How can a small protein grip a surface where polar side chains, exposed backbone and nonpolar patches lie side by side? Every polar group it covers gives up water and needs a new partner, while the nonpolar patches call for a close fit. That is the problem posed by the helices, strands and loops of this target, a protein (or one domain of it) from the Pseudomonas prophage PssSM-02. All structures and outcomes here are computed by a structure prediction model, with no experimental check.

Target sequence: MSKPTDTSEFLNELNGGAFASQIGHALSEVAAGVVDHGKAGKVVITLDFSQIGESSQVKIKHKLEYKVPTKRGTRSENTTLDTPMHVGSGGNITLFAEKHDQLFTRDDAPIPRRD

Starting design, a 94-residue minibinder: MRKIELEVPEGIDAREVFEEAAEEFRRLVRREYLDVSPDSPGKNLANAQYVDEDGRPLISLFFFFRIVGIVLFRSERSDEIYDELVEFLRERLR

Here is the predicted structure of the unmutated complex.
Amino acid sequence: MSKPTDTSEFLNELNGGAFASQIGHALSEVAAGVVDHGKAGKVVITLDFSQIGESSQVKIKHKLEYKVPTKRGTRSENTTLDTPMHVGSGGNITLFAEKHDQLFTRDDAPIPRRD
Amino acid sequence: MRKIELEVPEGIDAREVFEEAAEEFRRLVRREYLDVSPDSPGKNLANAQYVDEDGRPLISLFFFFRIVGIVLFRSERSDEIYDELVEFLRERLR
């Protein structure tokens, strides 16, 4: 059985790491608001996968939503973005195709070596 | 991939800095891009992206709380747009 995707690496590839940073700040905002106001809060992360054409690539729509309690009630925010990624052996997910240096996938050689 | 994150000093409206950068971004790219405006109150998170014809990101401008940043993924001309956006942000935050 192949290794599962490394969660940390994966999250850091979404939006160049900005998604992971946004999650971290949202977590802290919600946690602080819950403590400060004695009310519940929530963070929701949604990842929707769809194939790009008939390729070995997926488009991952990643959404971050949070509700943070405040003195007046709650504040809610969300954002979403799409990131296309490559799916390799065993379902490993990467931002760039693997073997870039020695790649001869479909025809990636720049081509041709016609000379 | 290149990335920069800049902290917006107290006294400056961080969301406004993002919106100004997003407007400059639109001028620089002159093409439609994904401008994912937050659809929630509060407005502490936002992203804007310039993508190629296949939907792959070339440059992302992002914002969360007091951080504004830019990611350059890959593209034949995106380095110039990235460099101009970085300069815009540095000037705005002087």

Each variant edits the baseline, the best design so far, and is compared with it.

What happens with N47F, in the binder's third strand? The asparagine hydrogen-bonds to the target's N15, Q22 and T79 and rests against L81. The variant comes out far behind in the prediction, and no reliable binding arrangement emerges. A phenyl ring cannot replace those hydrogen bonds and probably crowds the polar groups that made them.

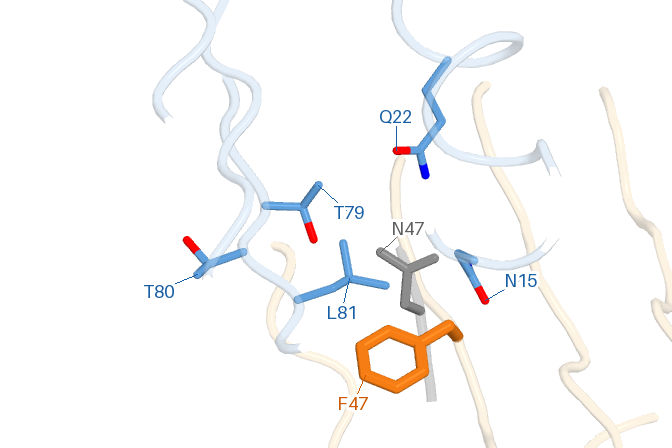
N47F beside the target's N15, Q22, T79, T80 and L81, with the old side chain gray, the new one orange and target residues blue. Throughout, dashed lines are the polar contacts of just the one model drawn; the text follows the consensus of the predictions, so the two can differ.

How does F65H fare? This loop phenylalanine lies against the target's H25, E29 and Y66. The variant is a better predicted binder and becomes the baseline. The histidine touches only H25, while the binder's L45 gains contact with target E77 and N78, and the binder's N44 loses its side-chain hydrogen bond to E77. A smaller, more polar ring may suit a spot beside charged E29 and let the neighboring strand settle.

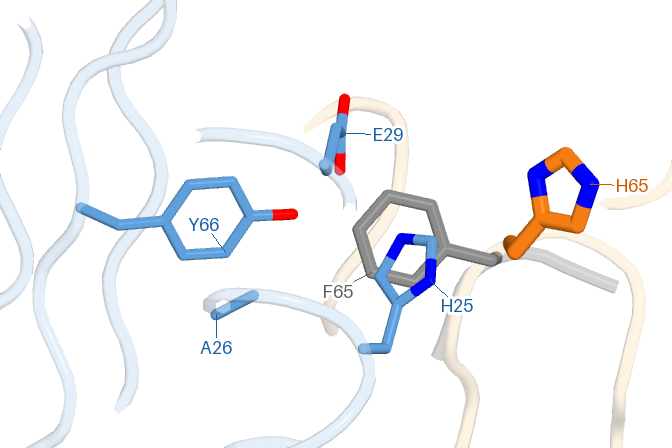
F65H with the target's H25, A26, E29 and Y66.

What about N47G? This removes the side chain that reaches the target's N15, Q22, T79 and L81. The prediction puts it far behind. Glycine only grazes T79 and L81, and the binder shifts, picking up contacts elsewhere but losing the hydrogen bond from its F63 backbone to target Q22 and the contact of its L45 with target L64. Since both a ring and a gap fare badly, asparagine's polar links probably help set the binder's position.

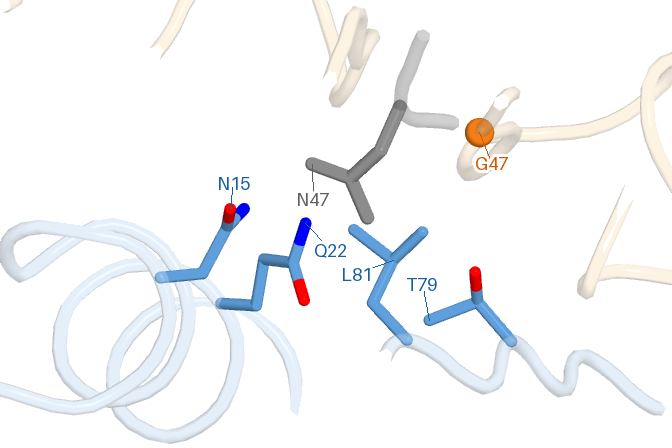
N47G with the target's N15, Q22, T79 and L81.

What does D39S do? In the baseline, this loop aspartate hydrogen-bonds to the target's T79 and the backbone of T80. The variant comes out about level in the prediction and is not kept. Serine merely brushes target N78. The lost bonds apparently add little, perhaps because water can satisfy the same groups.

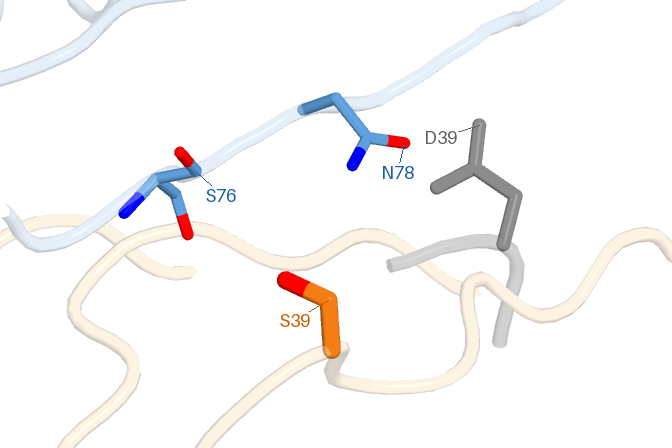
D39S near the target's S76 and N78, with the old binder laid onto the new pose.

How does F73Y compare? The binder's loop residue F73 rests on the target's N15 and G16. With tyrosine, the design is a poorer predicted binder. The new residue hydrogen-bonds to N15 and the G16 backbone and touches L95, but the binder's N47 loses its bond to target T79. The added hydroxyl may disturb the polar network around N15 more than it contributes.

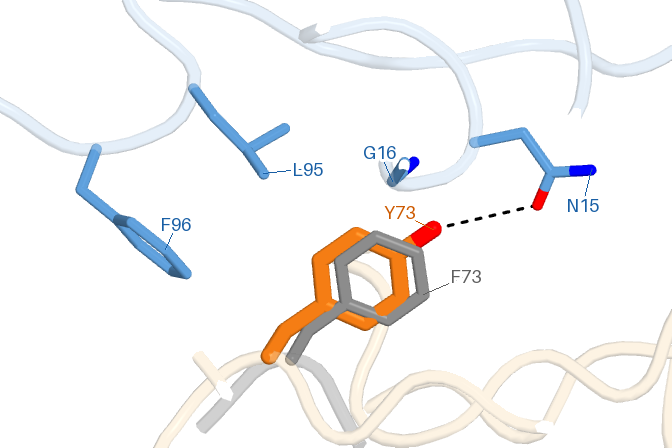
F73Y with the target's N15, G16, L95 and F96.

What follows from F62M, in the binder's fourth strand? The phenylalanine covers A18 on the target's helix. This variant falls far behind in the prediction. Methionine still reaches A18, but the binder's H65 loses contact with target H25. Alanine's small side chain leaves a shallow surface, which a flat, rigid ring may cover better than a flexible chain.

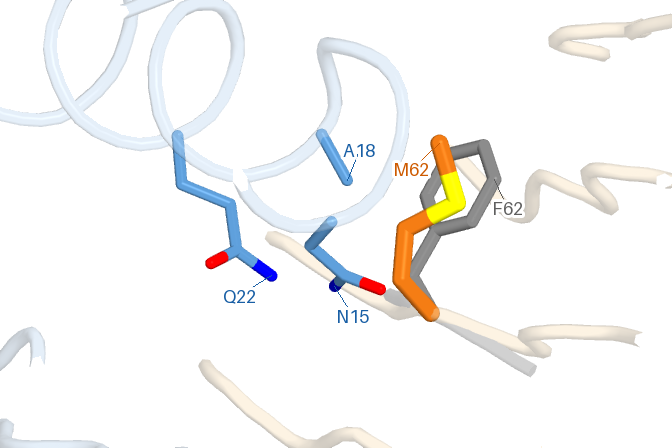
F62M with the target's N15, A18 and Q22.

And F62Y? It adds a hydroxyl to the same ring over target A18. Predicted binding is essentially unchanged, and the baseline stays. Tyrosine keeps the A18 contact, while the binder's loop from S40 to G42 gains contacts with target S76 and E77, to no net benefit. The ring seems to be what matters, with room for a hydroxyl.

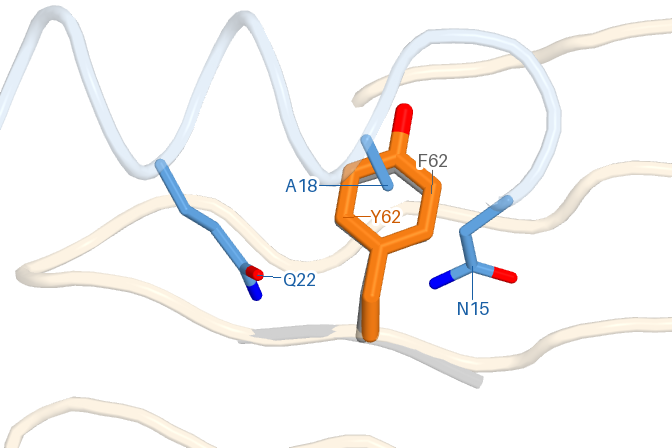
F62Y with the target's N15, A18 and Q22.

Where does N44Q leave the design? In the baseline, this loop asparagine hydrogen-bonds to the target's E29 and, through its own backbone, to E77. The variant is neither ahead nor behind in the prediction and is not adopted. Glutamine gives up the E29 bond, keeps the backbone bond and leans on E77, and the binder's S40, P41 and G42 gain contacts with target S76 and E77. These changes may roughly cancel.

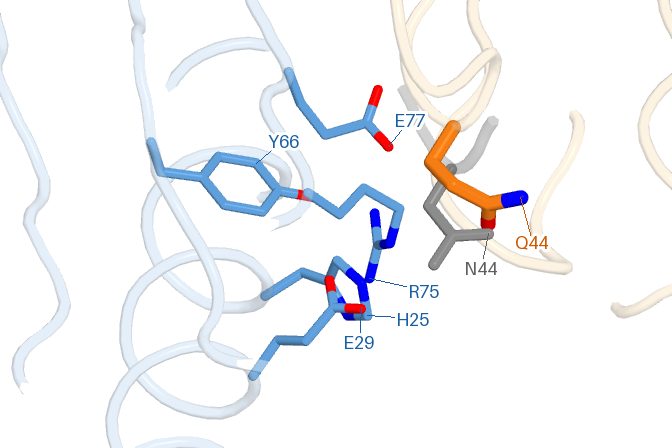
N44Q with the target's H25, E29, Y66, R75 and E77.

What comes of F62T? A short, branched side chain replaces the ring over target A18. The result is a poorer predicted binder. Threonine still touches A18, but the binder's H65 again loses target H25. Both nonaromatic replacements share that loss, suggesting that the ring helps seat this stretch against the helix. The contacts do not explain why threonine costs less than methionine.

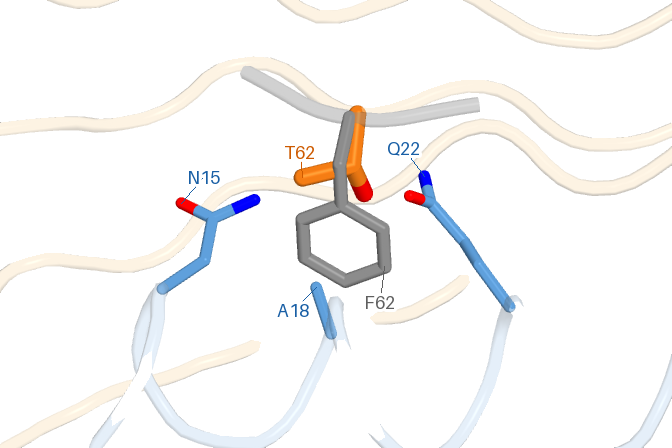
F62T with the target's N15, A18 and Q22.

How does R56Y turn out? This loop arginine hydrogen-bonds to the target's Q57, H86 and the P84 backbone, and lies against P84 and H86. The variant comes out ahead in the prediction and becomes the baseline, carrying F65H with it. Tyrosine loses the backbone bond but keeps the other contacts and adds target L95. Its ring probably covers the proline and leucine well, while its hydroxyl serves the polar neighbors, with less flexibility to give up than arginine.

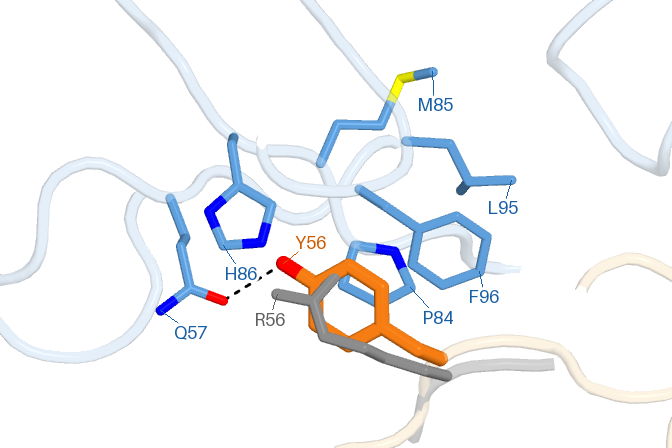
R56Y with the target's Q57, P84, M85, H86, L95 and F96.

What is the effect of Q49H? This glutamine in the third strand hydrogen-bonds to the target's N15 and touches L81. The edit leaves the design behind in the prediction. Histidine keeps both interactions and also presses against N15, so the contacts offer no clear explanation. A rigid ring may fit there less comfortably than an adjustable amide.

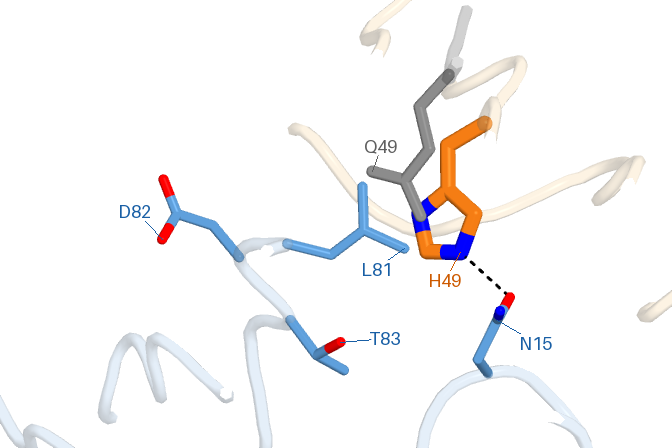
Q49H with the target's N15, L81, D82 and T83.

What happens with F64L? The phenylalanine, in the binder's fourth strand, spans S21, Q22 and H25 on the target's helix. The variant is a much poorer predicted binder. Leucine touches the same residues, though the binder's L45 loses contact with target E77. Nonpolar character alone seems insufficient, and a broad aromatic face may fit better against the glutamine and histidine.

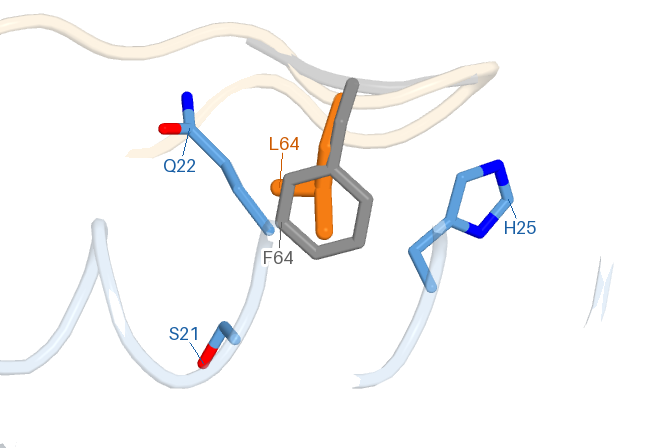
F64L with the target's S21, Q22 and H25.

And F64S? A small polar group replaces that same ring over target S21, Q22 and H25. It comes out far behind in the prediction. Serine hardly reaches Q22 and H25, and the binder moves: its L45 loses target E77 and N78, and its Y56 loses the bond to target H86, although its P57 now meets target P84. As with leucine, the effects spread, suggesting that the ring steadies the wider interface.

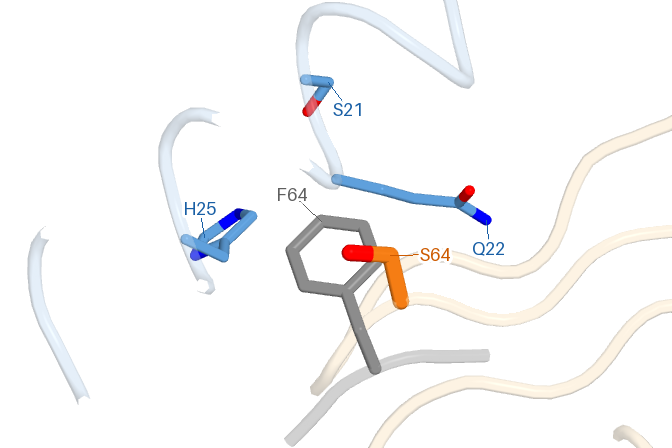
F64S with the target's S21, Q22 and H25.

How does L45K fare? The leucine, in the third strand, sits among the target's Q22, Y66, E77, N78 and T79. The design becomes a far poorer predicted binder, with no dependable placement on the target. Although E77 is nearby, burying a charge here probably costs more than a salt bridge could repay. Leucine can fit against the carbon-rich parts of these polar residues without that penalty.

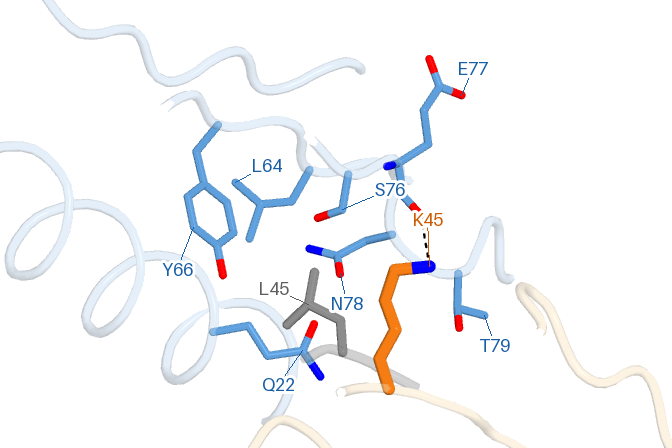
L45K with the target's Q22, L64, Y66, S76, E77, N78 and T79.

What does P41L do? This loop proline rests against the target's E77. The prediction places the variant well behind, by a large margin. Leucine makes no consistent contact with the target, the binder shifts, and its L45 loses target Y66. Proline restricts the backbone, so it probably holds the loop in a shape that fits the target's strand.

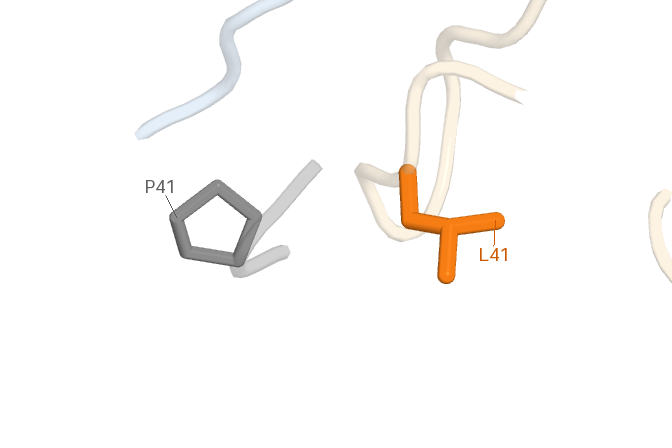
P41L, with the old binder laid onto the new pose and no target residue close enough to draw.

What about Y56L? The baseline's tyrosine hydrogen-bonds to the target's Q57 and H86 and covers P84, H86 and L95. This variant is a much poorer predicted binder. Leucine retains only P84, which the binder's P57 now touches too. Both arginine and tyrosine reach Q57 and H86, so this position likely needs length and a polar tip.

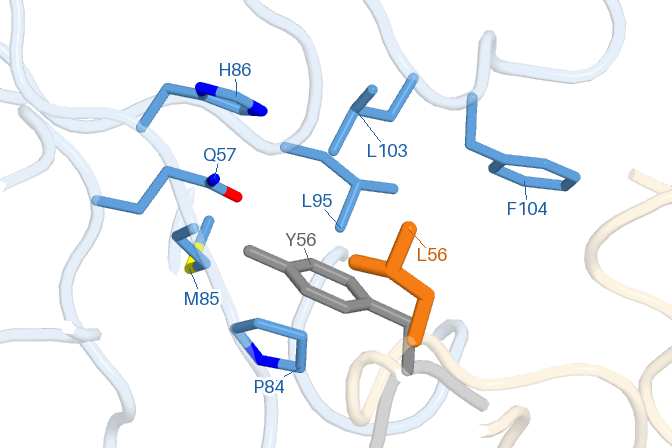
Y56L with the target's Q57, P84, M85, H86, L95, L103 and F104.

The best design overall is F65H/R56Y. It comes out far ahead of the starting design in the prediction, and its interface is modelled with confidence.

Final sequence: MRKIELEVPEGIDAREVFEEAAEEFRRLVRREYLDVSPDSPGKNLANAQYVDEDGYPLISLFFFHRIVGIVLFRSERSDEIYDELVEFLRERLR

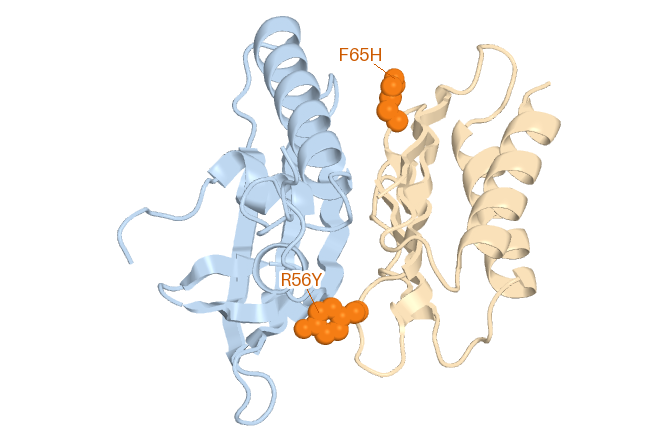
The final complex, with the target pale blue, the binder pale orange and the side chains that differ from the start as orange spheres.

So what does this target want from a binder? Along the target's helix, the predictions favor aromatic rings: phenylalanine or tyrosine at binder position 62 over A18, phenylalanine at 64 across S21, Q22 and H25, and the more polar histidine at 65 beside H25. Along the target's strand, they favor leucine at binder position 45 and proline at 41, in a loop whose backbone bonds to S76 and E77. Around target N15, they favor the amides of binder N47 and Q49 and the plain ring of F73. At binder position 56, they favor tyrosine, which both covers target P84 and L95 and bonds to Q57 and H86. Binder positions 39 and 44 tolerate the polar swaps tried.

The predictions argue against lysine at binder position 45, a large ring or a gap at 47, leucine at 41 or 56, and nonaromatic replacements at 62 or 64. They also disfavor histidine at 49 and tyrosine at 73, even though both add local contacts. What they reward is a side chain that suits its own patch of the target while leaving the rest of the interface well seated.